Changing an antibody against a DUF4180 protein

The target is a DUF4180 domain-containing protein from Aquimarina.

Target sequence: MSEKFDKFYELEFYDTFVVVTVYKDVLLTLEKASKIREEIKLHFKSQDFLMITYRKFQHEVVKEVFQQGLPQNMKGLAIVSEEKTERDIALQQQKLFDKSFAFFSTLEEAKSWAEGYF

Starting antibody Fv, numbered sequentially along each chain: VH: EVQLQQSGPELVKPGASVKMSCKASGYTFTDHDMHWVKQKPGQGLEWIGYIGPNSGRTKYNEKFKGKATLTSDKSSSTAYMELSSLASEDSAVYYCARVGRSSAFAYWGQGTLVTVSA VL: NIMMTQSPSSLAVSAGEKVTMSCKSSQSLLGSGDEGQFFAWYQQKPGQSPKLLIYWASIRESGVPDRFTGSGSGTDFTLTISSVQAEDLAVYYCHQARGPPTFGGGTKLEIK

Every structure and every shift in binding here is a computer prediction, not a measurement.

Trial 1. With valine in place of heavy Thr30 and methionine in place of heavy Tyr50, binding would probably stay about the same. In the starting design, Thr30 hydrogen-bonds to the target's Gln72 and, through its backbone, to Lys75, while Tyr50 bonds to the backbone of target Tyr117. Both replacements remove a hydroxyl, but the variant's pose is too uncertain to show how it copes. The starting design remains the reference.

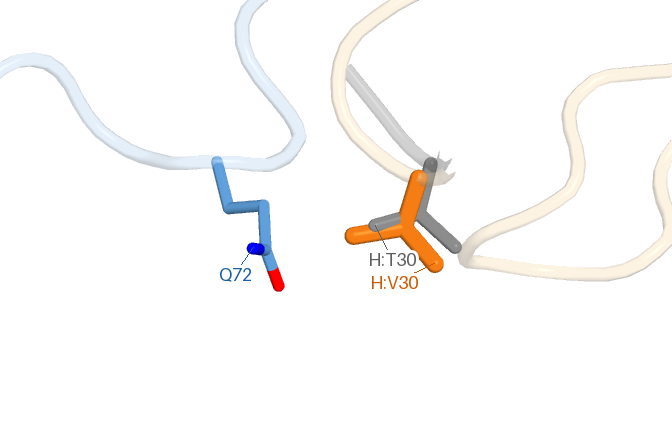
Valine in place of heavy Thr30 near target Gln72, with the old side chain gray, the new one orange and target residues blue, as in all the close-ups. Dashes in these pictures mark polar contacts in a single prediction; the description keeps to bonds found in a majority of the models.

Trial 2. Tyrosine in place of heavy His32, with glycine in place of light Phe38, likely makes a looser binder than the reference. His32 rests against the target's Asp98 and Lys99, and Phe38 against its Ala102, Phe104 and Trp113. The variant has no reliable pose. Stripping the ring from that hydrophobic patch is a plausible cost, though the bulkier tyrosine could also contribute. Neither change is kept.

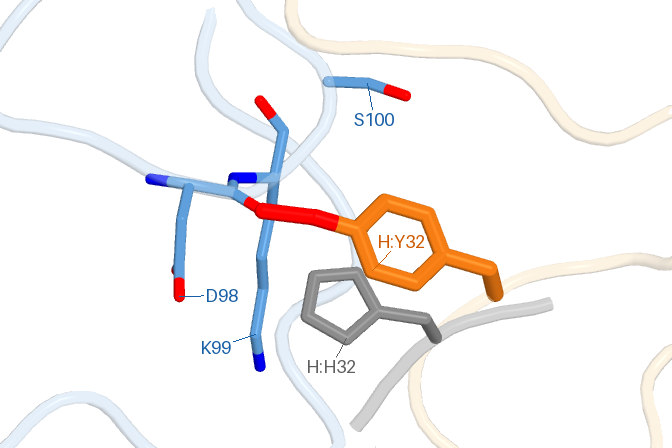
Tyrosine in place of heavy His32, beside target Asp98, Lys99 and Ser100.

Trial 3. Asparagine in place of light Gln37, with leucine in place of light Arg98, seems unfavorable to predicted binding. Gln37 lies along target Ala102 and Phe103 and hydrogen-bonds to the latter's backbone, while Arg98 only grazes target Phe104 and Trp113. Asparagine, one carbon shorter, may not reach the strand, but no dependable pose confirms this. The reference stands.

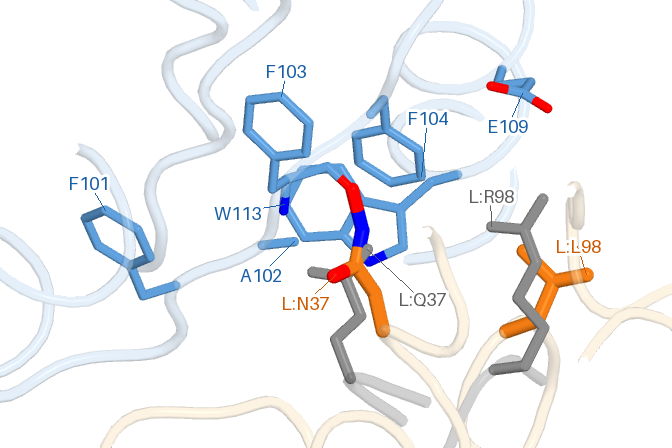
Asparagine in place of light Gln37 and leucine in place of light Arg98, near target Ala102, Phe103, Phe104 and Trp113.

Trial 4. Proline in place of light Asp34 is predicted to harm binding. Asp34 only brushes the target's Arg87 and Phe103, and the variant cannot be placed with confidence, so the contacts do not explain the loss. Proline removes a charge and restricts the backbone, either of which might matter in this version of the loop. The change is set aside.

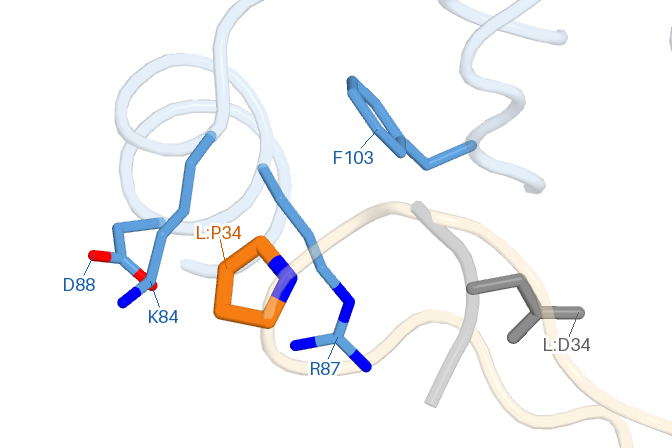
Proline in place of light Asp34, laid onto the reference pose near target Lys84, Arg87, Asp88 and Phe103.

Trial 5. If asparagine stood in place of both light Gly33 and light Tyr55, binding would probably be compromised. The backbone of Gly33 hydrogen-bonds to target Arg87 and Ser105, while Tyr55, a framework residue, just reaches target Gln94. A side chain at 33 could crowd that close approach, and losing the ring at 55 could loosen nearby loops. The pose is uncertain, and both changes are dropped.

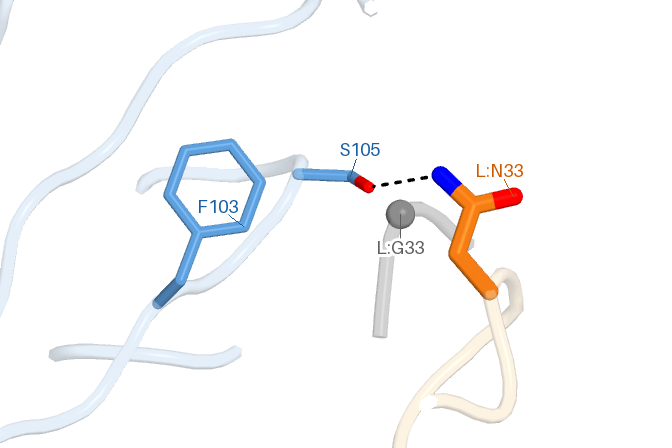
Asparagine in place of light Gly33, near target Phe103 and Ser105.

Trial 6. Glutamate in place of heavy Asp31 likely makes a tighter binder. Aspartate only skims the target's Gln72, Lys75 and Lys99, whereas glutamate settles against Gln72 and bonds to Lys99 through its backbone. The extra carbon seems to add reach while keeping a charge suited to the nearby lysines. Elsewhere, heavy Arg98 gains a salt bridge to target Asp98, though heavy Arg101 loses its backbone bond to target Gln94. This variant becomes the reference.

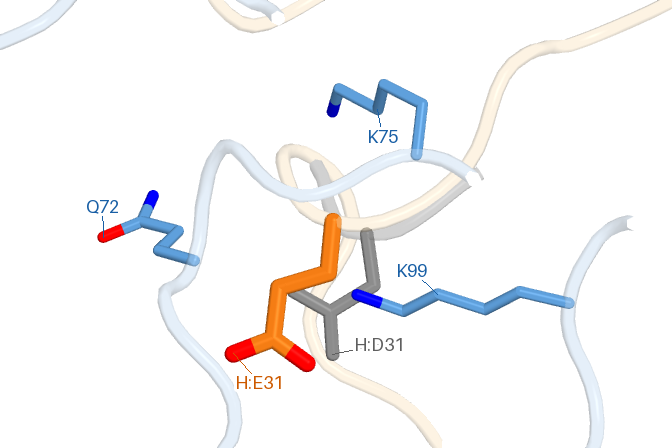
Glutamate in place of heavy Asp31, with target Gln72, Lys75 and Lys99.

Trial 7. Leucine in place of heavy Glu31, isoleucine in place of heavy Val99, proline in place of light Phe38 and asparagine in place of light Ile59 together seem very unfavorable to predicted binding. Glu31 gives up its charge in a polar spot, Phe38 loses the ring that meets target Phe104, and Ile59 turns polar where it meets target Leu91. Val99 has only marginal contacts. With no trustworthy pose, the blame cannot be divided, and none of the four is kept.

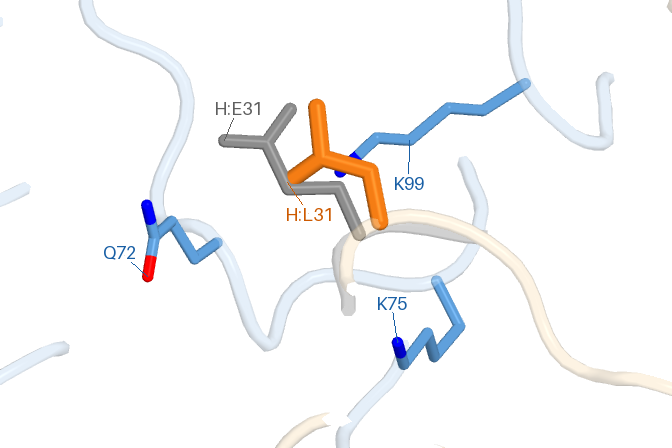
Leucine in place of heavy Glu31, with target Gln72, Lys75 and Lys99.

Trial 8. Lysine in place of heavy Arg98, with phenylalanine in place of light Tyr55, is predicted to harm binding greatly. Arg98 holds target Asp98 by both a salt bridge and a bond to its backbone, and Tyr55 now hydrogen-bonds to target Gln94. Lysine keeps the charge but lacks arginine's spread of donors, and phenylalanine lacks the hydroxyl. These conservative swaps may therefore break precise bonds, although the new pose is unresolved. The reference is unchanged.

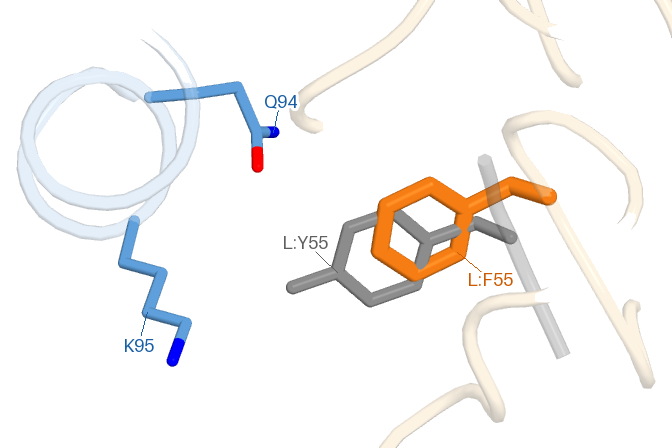
Phenylalanine in place of light Tyr55, near target Gln94 and Lys95.

Trial 9. With valine in place of heavy Thr30, glycine in place of heavy Arg101, methionine in place of heavy Ser103 and tyrosine in place of light Glu35, binding would probably improve. Valine trades the hydrogen bond to target Gln72 for packing and keeps the backbone bond to Lys75. The other three positions had no steady contact. Now Gly101 bonds through its backbone to target Gln94, Met103 lies against target Ser100 and Trp113, and Tyr35 leans on target Arg87. The larger side chains plausibly cover unused surface, but no single change can claim the gain. All four enter the reference.

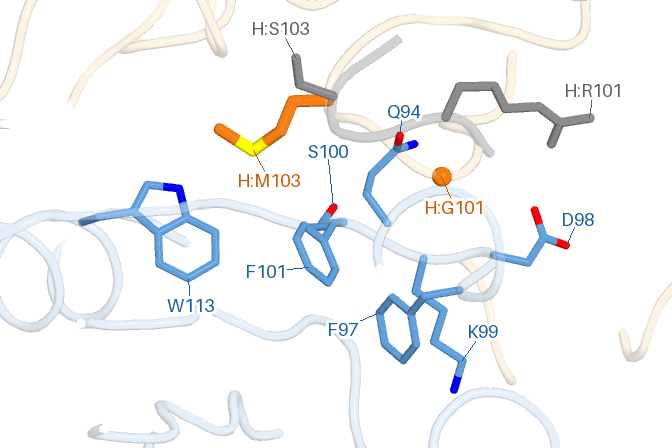
Glycine in place of heavy Arg101 and methionine in place of heavy Ser103, with target Gln94, Ser100, Phe101 and Trp113.

Trial 10. Serine in place of heavy Gly52, with proline in place of light Asp34, likely makes a tighter binder. Neither old residue has a steady contact. The serine hydroxyl bonds to target Asp48 and Lys75, and the proline ring sits against target Arg87. Heavy Asp33 also gains a salt bridge to Lys75, while heavy Arg57 loses one to Asp48. The same proline lowered predicted binding in trial 4, so either its surroundings now suit it, perhaps through neighboring Tyr35, or the serine outweighs its cost. Both are carried forward.

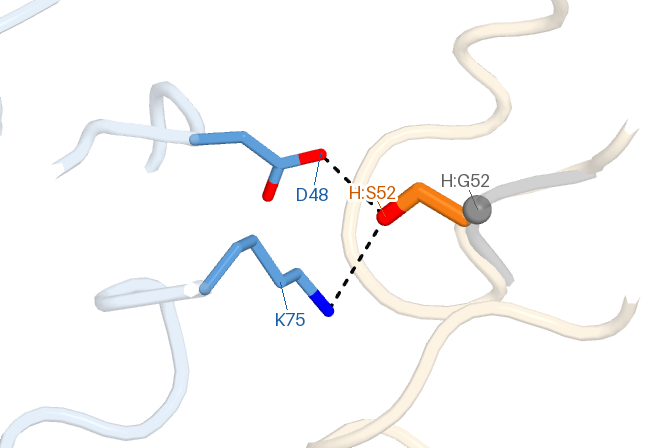
Serine in place of heavy Gly52, with target Asp48 and Lys75.

Trial 11. Alanine in place of heavy Thr28, with valine in place of light Trp56, seems unfavorable to predicted binding. Thr28 has only a glancing contact with target Gln72 to lose. Trp56, however, covers target Leu91, Gln94 and Phe101, and valine scarcely reaches Gln94. The missing ring is the likelier cause, even though light Pro34 picks up contact with Leu91. The reference holds.

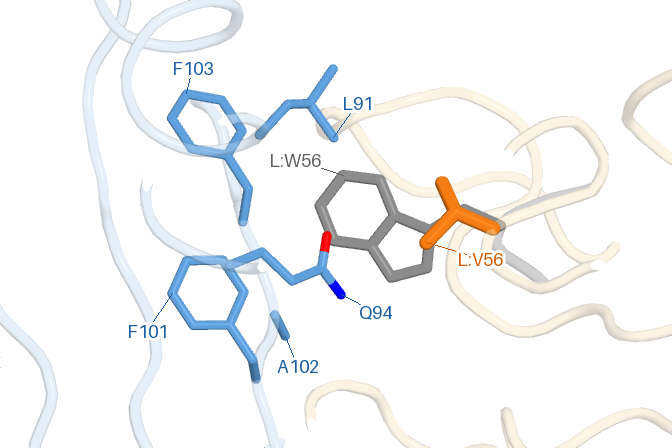
Valine in place of light Trp56, facing target Leu91, Gln94 and Phe101.

Trial 12. Arginine in place of heavy Gly101, with glycine in place of light Ser32, is predicted to benefit binding. The restored arginine rests on target Gln94 and makes a backbone-to-backbone hydrogen bond with target Phe101. Gly32 gives up serine's bonds to target Ser105 and Glu109 for a similar backbone pairing with Phe103. Light Pro34 adds contacts with target Arg87, Ala90 and Leu91, while light Gln37 lets go of the strand. Glycine may let the loop fit closer, though the two changes are not tested apart. This is the new reference.

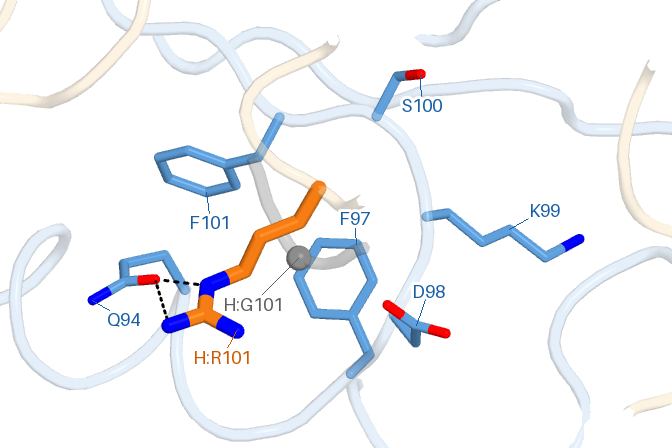
Arginine in place of heavy Gly101, with target Gln94, Ser100 and Phe101.

Trial 13. If glutamine stood in place of heavy Tyr50 and aspartate in place of light Gly32, binding would probably suffer. Tyr50 is only lightly in touch with target Tyr117 and Phe118, and neither new residue holds a steady contact. The backbone pairings with target Phe103 and Phe101 both vanish, although light Gln37 regains the strand. Aspartate may be too bulky here, or repelled by target Glu109. Neither change is kept.

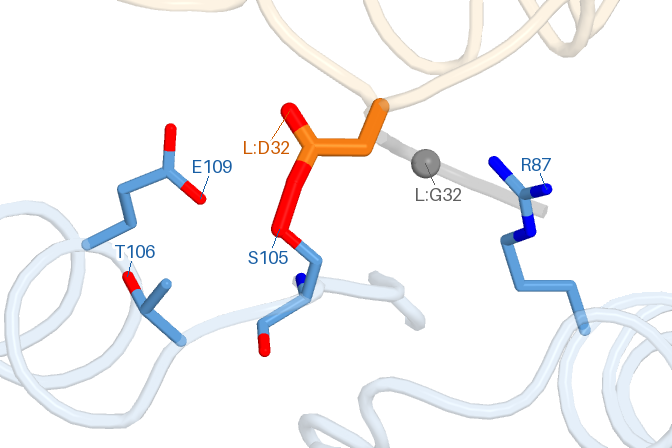
Aspartate in place of light Gly32, with the reference laid onto the new pose near target Arg87, Ser105, Thr106 and Glu109.

Trial 14. Glutamate in place of heavy Asp33, with methionine in place of heavy Lys59, likely makes a much looser binder. Asp33 forms a salt bridge with target Lys75 but sits near target Asp48, so a longer acid might worsen the repulsion. Lys59 lies against target Phe118 and bonds to the backbone of Gly116, a bond methionine's side chain cannot donate. No firm pose separates these explanations, and both changes are dropped.

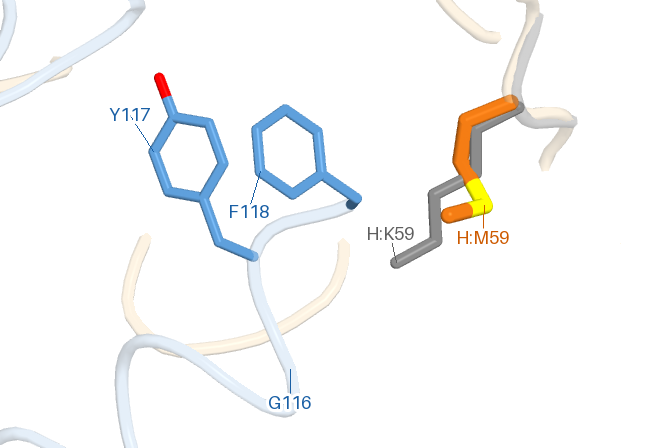
Methionine in place of heavy Lys59, laid onto the reference pose near target Gly116, Tyr117 and Phe118.

The best design is that of trial 12, with a confidently modelled interface and far better predicted binding than the start. Its new residues are heavy Val30, Glu31, Ser52 and Met103, and light Gly32, Pro34 and Tyr35.

Final sequence: VH: EVQLQQSGPELVKPGASVKMSCKASGYTFVEHDMHWVKQKPGQGLEWIGYISPNSGRTKYNEKFKGKATLTSDKSSSTAYMELSSLASEDSAVYYCARVGRSMAFAYWGQGTLVTVSA VL: NIMMTQSPSSLAVSAGEKVTMSCKSSQSLLGGGPYGQFFAWYQQKPGQSPKLLIYWASIRESGVPDRFTGSGSGTDFTLTISSVQAEDLAVYYCHQARGPPTFGGGTKLEIK

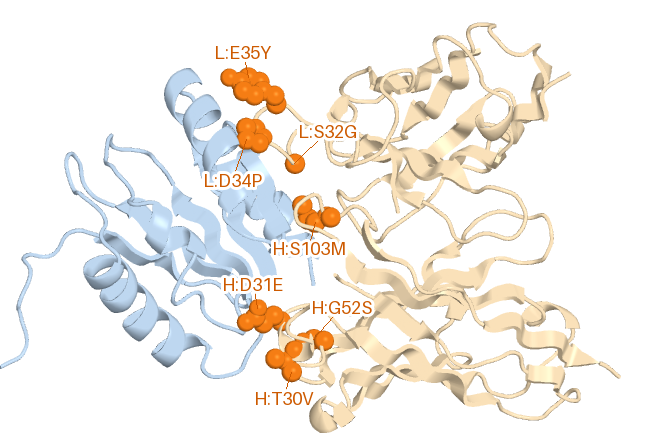
The final complex, with the target pale blue, the binder pale orange and side chains that differ from the start as orange spheres.

The predictions favor backbone pairing with the target's Phe101 and Phe103, supplied by heavy Arg101 and a side-chain-free light Gly32. Around that strand they favor large hydrophobic groups: light Trp56 on target Phe101, and light Phe38 and heavy Met103 on target Trp113. Light Pro34 and Tyr35 add rings against the helix bearing target Arg87 and Leu91.

The polar patch at target Asp48, Gln72 and Lys75 suits hydrogen-bonding side chains at heavy 52, 54 and 55, arginine at 57, a short acid at 33 and a longer one at 31, the only change predicted to help on its own. The predictions argue against removing the rings at light 38 and 56, putting an acid at light 32, or replacing the donors at heavy 59, heavy 98 and light 55, though each warning rests on changes tested in combination.